Biochemist: The target is a TfoX N-terminal domain-containing protein from Pseudomonadota: MTADELAASVRADLAGVGDIREVKMFGGLGFMLNGNMIAAASRRGLLVRVGKDRQHEALAEPGAMEMRGRVMEGYIYVDPPALTGEAVGRWLRPAIAFVQTLPPKLPGQKPPRTKGKRE

The starting antibody Fv is: VH: EVQLVQSGAEVKKPGSSVKVSCKASGGTFRDYYFSWVRQAPGQGLEWMGGITPYNGTTNYAQKFQGRVTITADESTSTAYMELSSLRSEDTAVYYCARYTYKNSPFSFYIASWGQGTLVTVSS VL: NFMLTQPHSVSESPGKTVTISCTRSSGNSKYNLFYWYQQRPGSAPTTVIYRNSNRPSGVPDRFSGSIDSSSNSASLTISGLKTEDEADYYCQSREGGSYYTVFGGGTKLTVL

Predicted complex (target, then binder):
């Protein structure tokens, strides 16, 4: 599955979830729900925000990996070989459920554009 | 309802190979993980490996690495396990197992087992 | 790699409660998910507990699972024992983030 195919699959599975904005990040495409990141698609796989409370439980599942880098608590990567058929939708459900509990980050936050645009 | 129907019992000589089939009904075959578990007479369950039919990715227990080949054929909804260089210790019932995901990745567990295939390795 | 240790056998009377233990020899407690299977004589196994404490549809609620992270162990508890519960019981765990699977040696439950 290519990064573009993964992004298309995420977009389709997030249809109707709410105010979804797409932003360039992490060497791929990020998906924001009311200003909070919910997922990202890249060549490295699917980044999903499951939240701190479920992160360790999620890491027990096949293909789940810790995100390398700072301040990425509550996130995991799902490795491309594990992104079969309906797997993208299955991983998005806990991410949607978690992010919907977060307060919106609406005023003053704009999606980052290409290089140099923060946020 | 999902059912896993395995091929019939086999008697093999040492040094030969056996290929056991597992035909799945119900659900979309490529969406599931399949594994193979064997049980020698009077012994416990031993995981051999598995396959993700969607992309053909396989996983093998280290004990069987090099002797086991697991394949899947989406067109016939059938998983296969082939064990080569058979020895008398390979005499066992071989089970296929299908994992399920309900509406969450947190539902990954074996939901269905095949009926088992007895493979007897005798000189 | 790790091993799962179960008692070889347990027995108890109909109507009583039995607990079968499963201890994991090593591993990260973050990833200690346990699964339980019932196997009646001459039959394929069936799943009775997944992810420590969840029951598949159709499994009676008298089957329950629990874990003790401090001892790296799990327990299958069967209350209101019935003669039909006489079977072999296997625990199972995986290395976190992988498909690699280990079964315990099995416990023979006798219902007197």
């Amino acid at each position: 599955m290519t990064a573009d195919e993964l992004a298309a699959s995420v977009r389709a599975d997030l249809a109707g979830v709410g105010d979804i904005r797409e932003v360039k990040m992490f060497g791929g495409l990020g998906f924001m729900l009311n200003g909070n990141m919910i997922a990202a698609a890249s060549r490295r796989g699917l980044l999903v925000r499951v939240g701190k409370d479920r992160q360790h439980e999620a890491l027990a599942e096949p293909g789940a990996m810790e995100m390398r880098g700072r301040v990425m608590e509550g996130y995991i990567y799902v490795d491309p070989p594990a992104l079969t058929g309906e797997a993208v939708g299955r991983w998005l459900r806990p991410a949607i459920a978690f992010v919907q509990t977060l307060p919106p980050k609406l005023p003053g936050q704009k999606p980052p554009r290409t290089k140099g645009k923060r946020e | 309802e999902v059912q896993l129907v395995q091929s019939g019992a086999e008697v093999k000589k040492p040094g030969s190979s056996v290929k056991v089939s597992c035909k799945a009904s119900g659900g979309t075959f490529r969406d599931y993980y399949f594994s193979w578990v064997r049980q020698a007479p009077g012994q416990g369950l031993e995981w051999m490996g598995g396959i993700t039919p969607y992309n053909g990715t396989t996983n093998y227990a280290q004990k069987f690495q090099g002797r086991v080949t697991i394949t899947a054929d989406e067109s016939t909804s059938t998983a296969y396990m082939e064990l080569s260089s058979l020895r008398s210790e390979d005499t066992a019932v071989y089970y296929c197992a299908r994992y399920t995901y309900k509406n969450s990745p947190f539902s990954f567990y074996i939901a269905s087992w095949g009926q088992g295939t007895l493979v007897t390795v005798s000189s | 790699n790790f091993m799962l240790t179960q008692p070889h056998s347990v027995s108890e009377s109909p109507g009583k409660t039995v607990t079968i233990s499963c201890t994991r020899s090593s591993g990260n407690s973050k990833y200690n998910l346990f699964y339980w299977y019932q196997q009646r004589p001459g039959s394929a196994p069936t799943t009775v507990i997944y992810r420590n404490s969840n029951r598949p549809s159709g499994v009676p609620d008298r089957f329950s699972g629990s874990i003790d992270s401090s001892s790296n162990s799990a327990s299958l508890t069967i209350s209101g024992l019935k003669t039909e519960d006489e079977a072999d019981y296997y625990c199972q765990s995986r290395e976190g983030g992988s498909y690699y699977t280990v079964f315990g040696g099995g416990t023979k439950l006798t219902v007197l």

Structural biologist: All the structures and binding effects here come from computation, not measurement.

Biochemist: Numbering each chain sequentially, with H: for heavy, L: for light and no prefix for the target, what does S to T at position H:104 do?

Structural biologist: H:S104, in CDR-H3, only grazes R90 and R93. With threonine, predicted binding is reduced. No reliable pose emerges, so it is only a guess that the extra methyl group fits poorly.

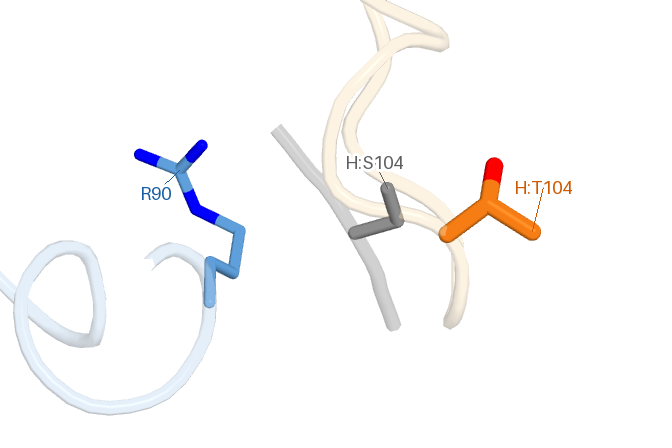
S to T at position H:104, with the old side chain gray, the new one orange and the target's R90 blue. Only one of the repeated predictions is pictured each time, with dashes for its possible hydrogen bonds; the text follows the consensus of the predictions, so the two can differ.

Biochemist: What about S to G at position L:98?

Structural biologist: This CDR-L3 serine brushes P62. The variant is a poorer predicted binder, and its placement is uncertain. Glycine may leave the loop too flexible.

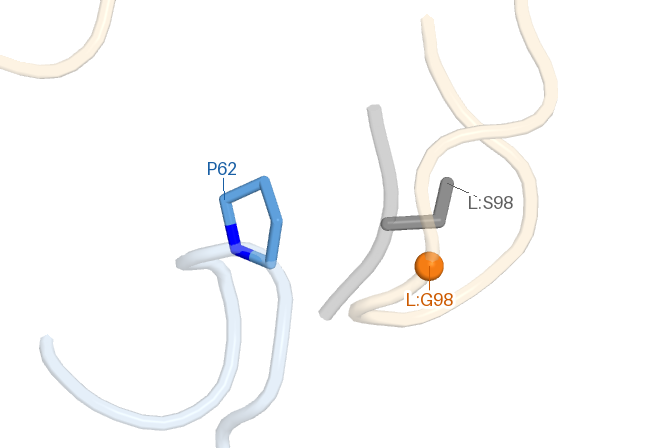
S to G at position L:98, beside the target's P62.

Biochemist: And F to E at position H:106, together with G to F at position L:97?

Structural biologist: H:F106 lies against R54, E57, A58, E61 and P94, while L:G97 makes backbone hydrogen bonds with L59 and G63. Predicted binding is reduced, with no dependable pose. Glutamate might be repelled by E57 and E61, or phenylalanine might crowd the backbone pairing, but the effects can't be separated.

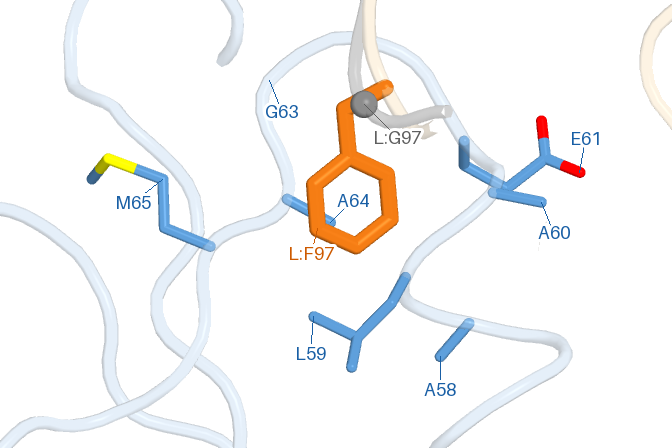
G to F at position L:97, laid onto the earlier design's pose near the target's L59, A60 and G63.

Biochemist: What happens with S to T at position L:98?

Structural biologist: Again, the serine has only a glancing contact with P62. This variant is a better predicted binder and replaces the starting antibody as the working design. Threonine touches P62 just as lightly, but neighbouring L:G97 gains a backbone hydrogen bond with A60. Given the glycine result, a more restrictive, branched residue may help position this loop.

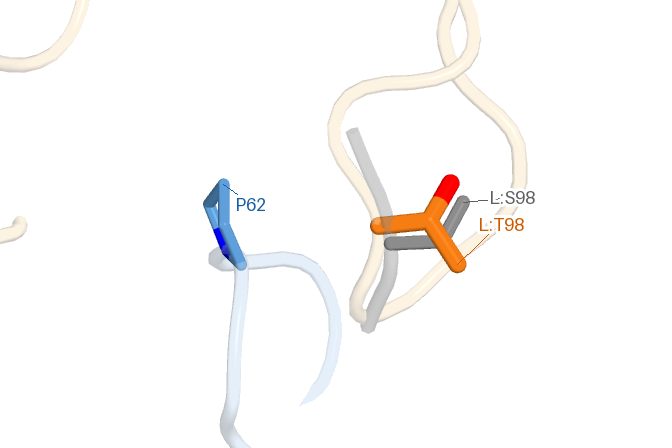
S to T at position L:98, beside the target's P62.

Biochemist: How does F to M at position H:106 fare?

Structural biologist: In the working design, the ring rests on R54, E57, A58 and P94. Predicted binding is sharply reduced, and the antibody can't be placed with confidence. Since methionine is also hydrophobic, the site may need the broad, rigid ring that both it and glutamate lack.

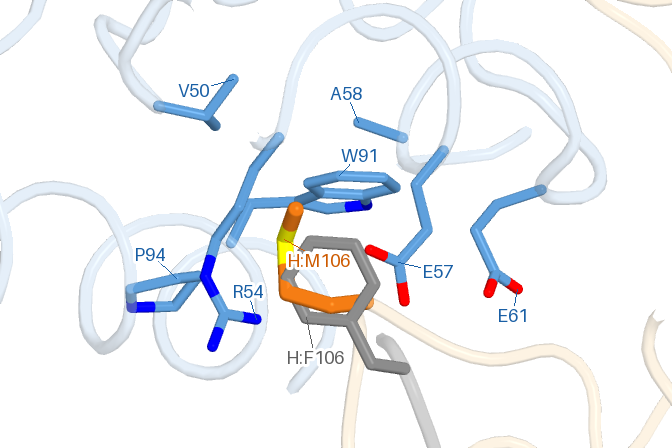
F to M at position H:106, among the target's R54, E57, A58 and P94.

Biochemist: And Y to R at position L:31?

Structural biologist: The tyrosine, in CDR-L1, leans on L59. Predicted binding is essentially unchanged, so the working design keeps tyrosine. Arginine lies against H56 instead, perhaps trading one contact for a comparable one.

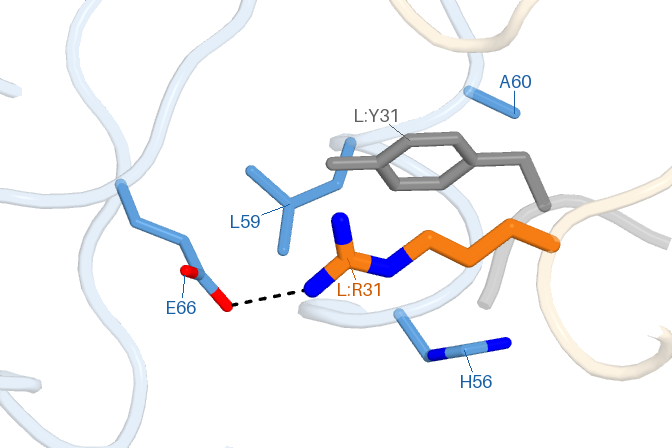
Y to R at position L:31, with the target's H56, L59, A60 and E66.

Biochemist: What does R to W at position L:94 do?

Structural biologist: This CDR-L3 arginine forms a salt bridge with E61 and sits against P62. The variant is a much poorer predicted binder, without a trustworthy pose. Tryptophan is bulky and uncharged, so losing the partner for E61 is a plausible cause.

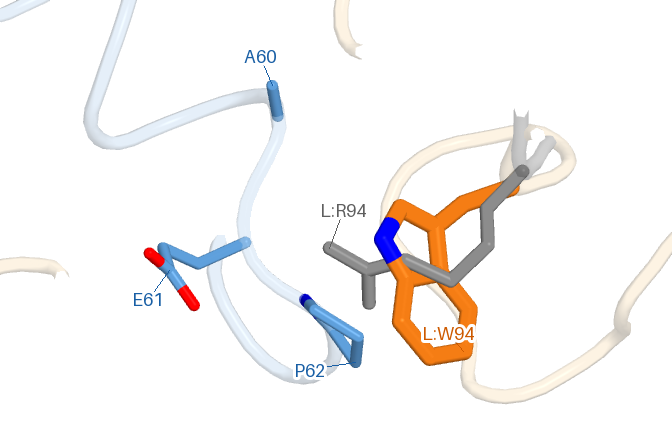
R to W at position L:94, near the target's A60, E61 and P62.

Biochemist: Suppose Y to W at position H:101 comes with R to L at position L:94?

Structural biologist: H:Y101, in CDR-H3, contacts R90, and L:R94 engages E61 and P62. Predicted binding is greatly reduced, and no clear pose results. Both replacements at L:94 remove the positive charge, which could explain both losses. The effect of H:W101 alone is unknown.

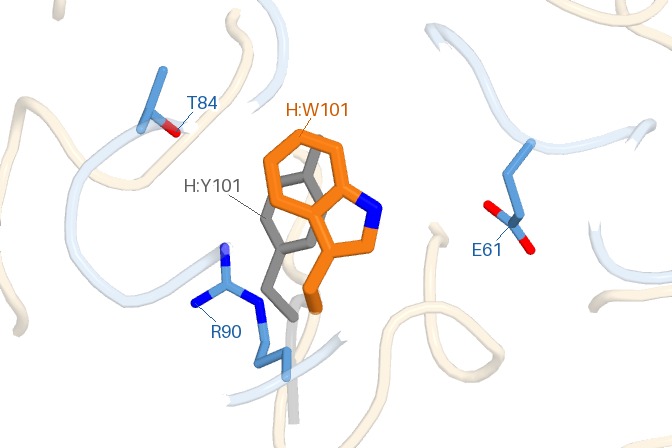
Y to W at position H:101, with the target's E61, T84 and R90.

Biochemist: How about P to V at position H:105 with Y to R at position L:31?

Structural biologist: The CDR-H3 proline nestles against R90, W91 and P94, and the tyrosine against L59. Predicted binding is improved, and both substitutions enter the working design.

H:V105 still touches R90 and W91 and adds a backbone hydrogen bond with R90, while L:R31 rests on L59. Elsewhere, H:S104 settles against P94, H:F108 against E61 and L:L33 against E57, though H:N103 loses its packing with R93. Valine has the backbone NH that proline lacks. Since the arginine alone makes little difference, valine probably drives the gain, although the two could cooperate.

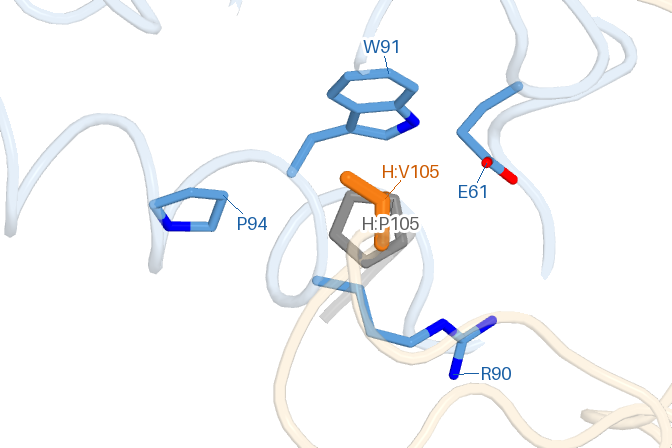
P to V at position H:105, near the target's R90, W91 and P94.

Biochemist: And K to R at position L:30?

Structural biologist: That CDR-L1 lysine lies alongside H56. Predicted binding stays about the same, and lysine is retained. Arginine makes the same contact, suggesting that either long, positive side chain serves.

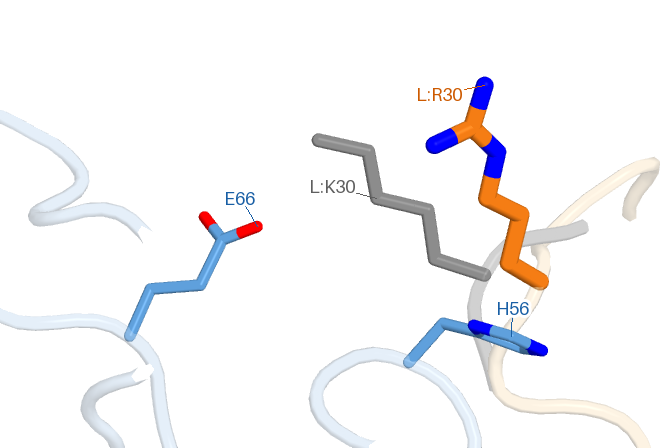
K to R at position L:30, with the target's H56 and E66.

Biochemist: What comes of R to L at position L:31?

Structural biologist: The arginine rests on L59. Leucine gives a poorer predicted binder, even though it touches both H56 and L59. Those contacts don't explain the loss. Possibly the position suits a long side chain with a polar tip, which arginine and tyrosine share.

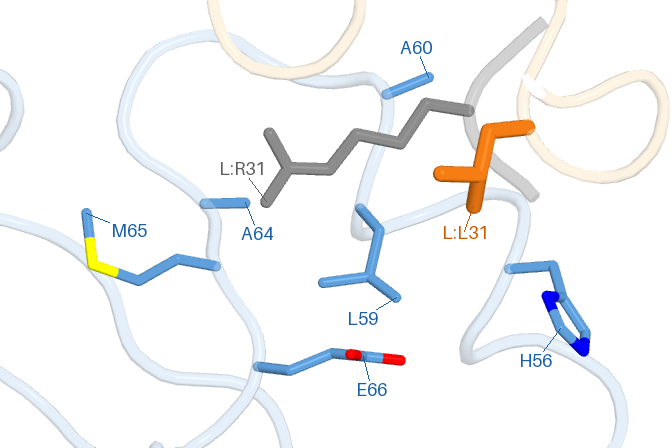
R to L at position L:31, near the target's H56, L59 and A64.

Biochemist: What about Y to D at position H:32?

Structural biologist: This CDR-H1 tyrosine has no consistent contact with the target. The substitution leaves predicted binding roughly unchanged and isn't carried forward. Aspartate makes no lasting contact either, which probably explains the tolerance.

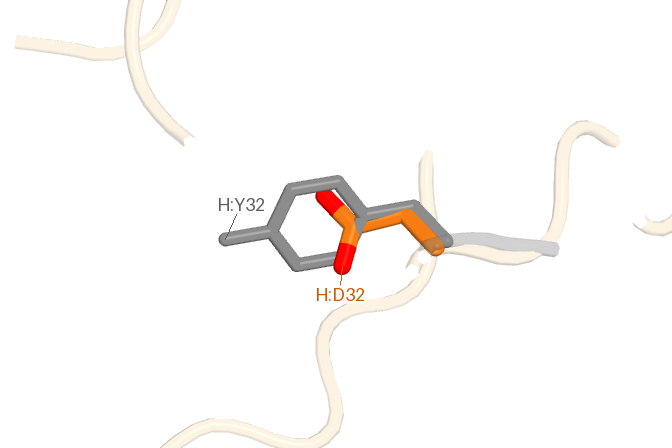
Y to D at position H:32, with no target residue close enough to draw.

Biochemist: And G to P at position L:97?

Structural biologist: The glycine's backbone now hydrogen-bonds to those of A60 and G63. Predicted binding is strongly reduced, leaving no credible pose. Proline removes the backbone NH and restricts the loop's shape. Like phenylalanine, it also adds bulk where the backbones may need to approach closely.

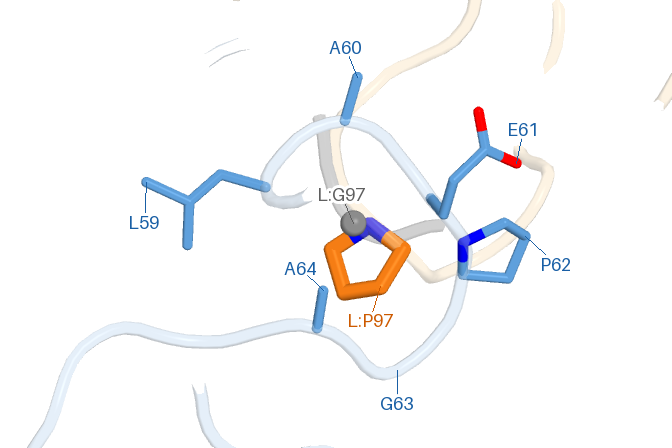
G to P at position L:97, laid onto the earlier design's pose beside target residues L59 through A64.

Biochemist: What happens with F to H at position H:108?

Structural biologist: This CDR-H3 phenylalanine sits against E61 and P62. The variant is a much better predicted binder and becomes the working design. Histidine keeps both contacts and adds a hydrogen bond to E61. The likely advantage is a ring that still packs while giving the carboxylate a polar partner.

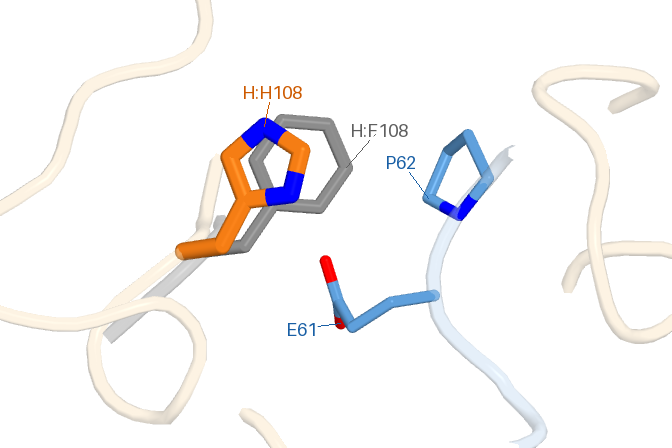
F to H at position H:108, beside the target's E61 and P62.

Biochemist: And H to Y at position H:108?

Structural biologist: The histidine hydrogen-bonds to E61 and packs with it and P62. With tyrosine, predicted binding is reduced. The new ring only skims E61, losing the hydrogen bond and the P62 contact. Tyrosine can donate a hydrogen bond too, but its hydroxyl probably reaches too far for this geometry.

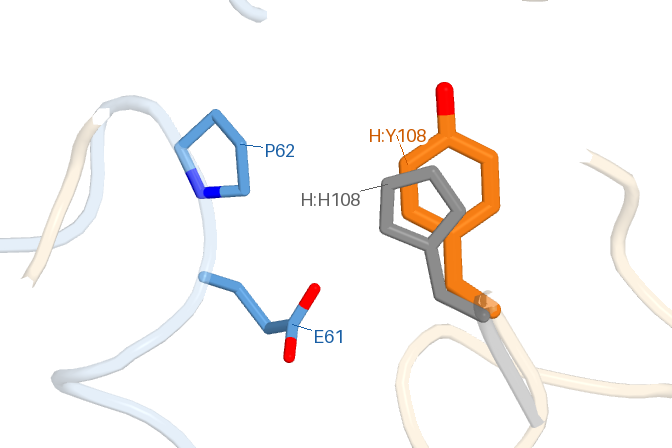
H to Y at position H:108, beside the target's E61 and P62.

Biochemist: How does V to T at position H:105 fare?

Structural biologist: The valine touches R90 and W91 and bonds to the R90 backbone. Threonine makes a far poorer predicted binder, with no settled pose. It has a similar shape and keeps the backbone NH, but swaps a methyl for a hydroxyl. That suggests a preference for nonpolar side chains, as both valine and proline have.

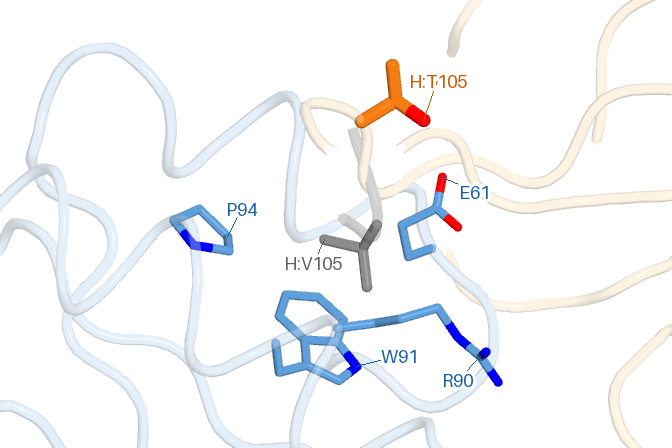
V to T at position H:105, laid onto the earlier design's pose near the target's R90, W91 and P94.

Biochemist: What about T to G at position H:52 with S to A at position H:104?

Structural biologist: H:T52, in CDR-H2, just brushes T84, and H:S104 lies against P94. Predicted binding is greatly reduced, and the arrangement is too uncertain to read contacts from. Glycine might loosen CDR-H2, or H:104 might need serine's combination of small size and a hydroxyl. Neither substitution can be singled out.

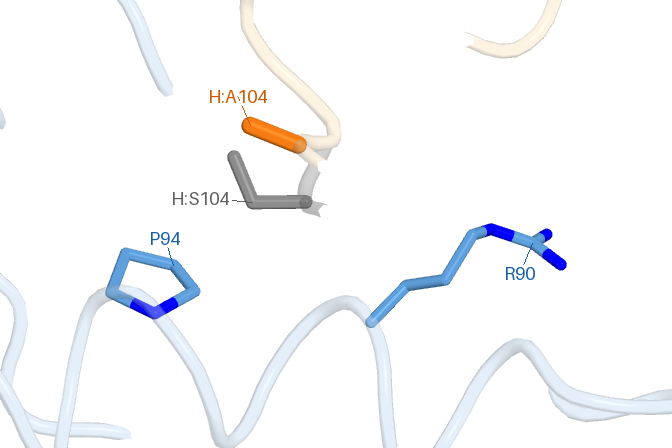
S to A at position H:104, with the target's R90 and P94.

Biochemist: Which design comes out best overall?

Structural biologist: The one carrying P to V at position H:105, F to H at position H:108, Y to R at position L:31 and S to T at position L:98. It is a much better predicted binder than the start, with a confidently modelled interface.

Its sequence is: VH: EVQLVQSGAEVKKPGSSVKVSCKASGGTFRDYYFSWVRQAPGQGLEWMGGITPYNGTTNYAQKFQGRVTITADESTSTAYMELSSLRSEDTAVYYCARYTYKNSVFSHYIASWGQGTLVTVSS VL: NFMLTQPHSVSESPGKTVTISCTRSSGNSKRNLFYWYQQRPGSAPTTVIYRNSNRPSGVPDRFSGSIDSSSNSASLTISGLKTEDEADYYCQSREGGTYYTVFGGGTKLTVL

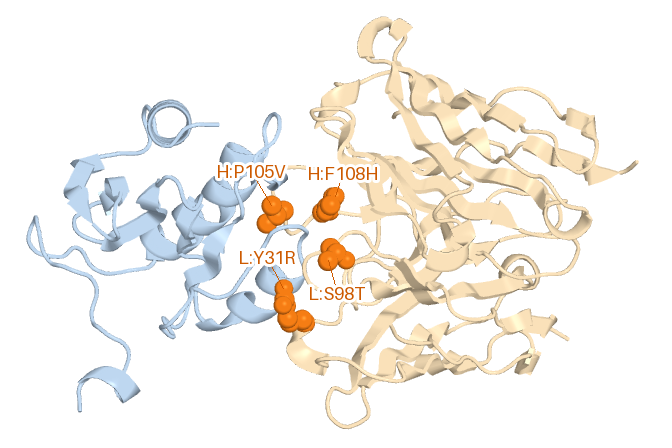
The whole final complex, with the target pale blue, the binder pale orange and the side chains that differ from the start as orange spheres.

Biochemist: So what does this target want from a binder?

Structural biologist: The predictions favor charged and polar partners around E61: salt bridges from L:R94 and L:R51, and a hydrogen bond from a compact histidine at H:108. The surrounding stretch, L59 to A64, is held largely through its backbone. That suits glycine at L:97, with threonine beside it at L:98. In the final model, L:R31 also hydrogen-bonds to the backbones of L59 and A64.

Against the helices, they favor nonpolar side chains: phenylalanine at H:106, spanning R54, E57, A58 and P94, and valine at H:105, which meets W91 and bonds to the R90 backbone. H:Y54, H:N55, H:Y101 and H:N103 add contacts, though like L:R51 they aren't tested individually.

The changes to avoid, by these predictions, are removing the charge at L:94, adding bulk at L:97, losing the ring at H:106 and making H:105 polar. Glycine at L:98, leucine at L:31 and tyrosine at H:108 are also disfavored, and serine is the safest choice at H:104. There appears to be more freedom at L:30 and H:32.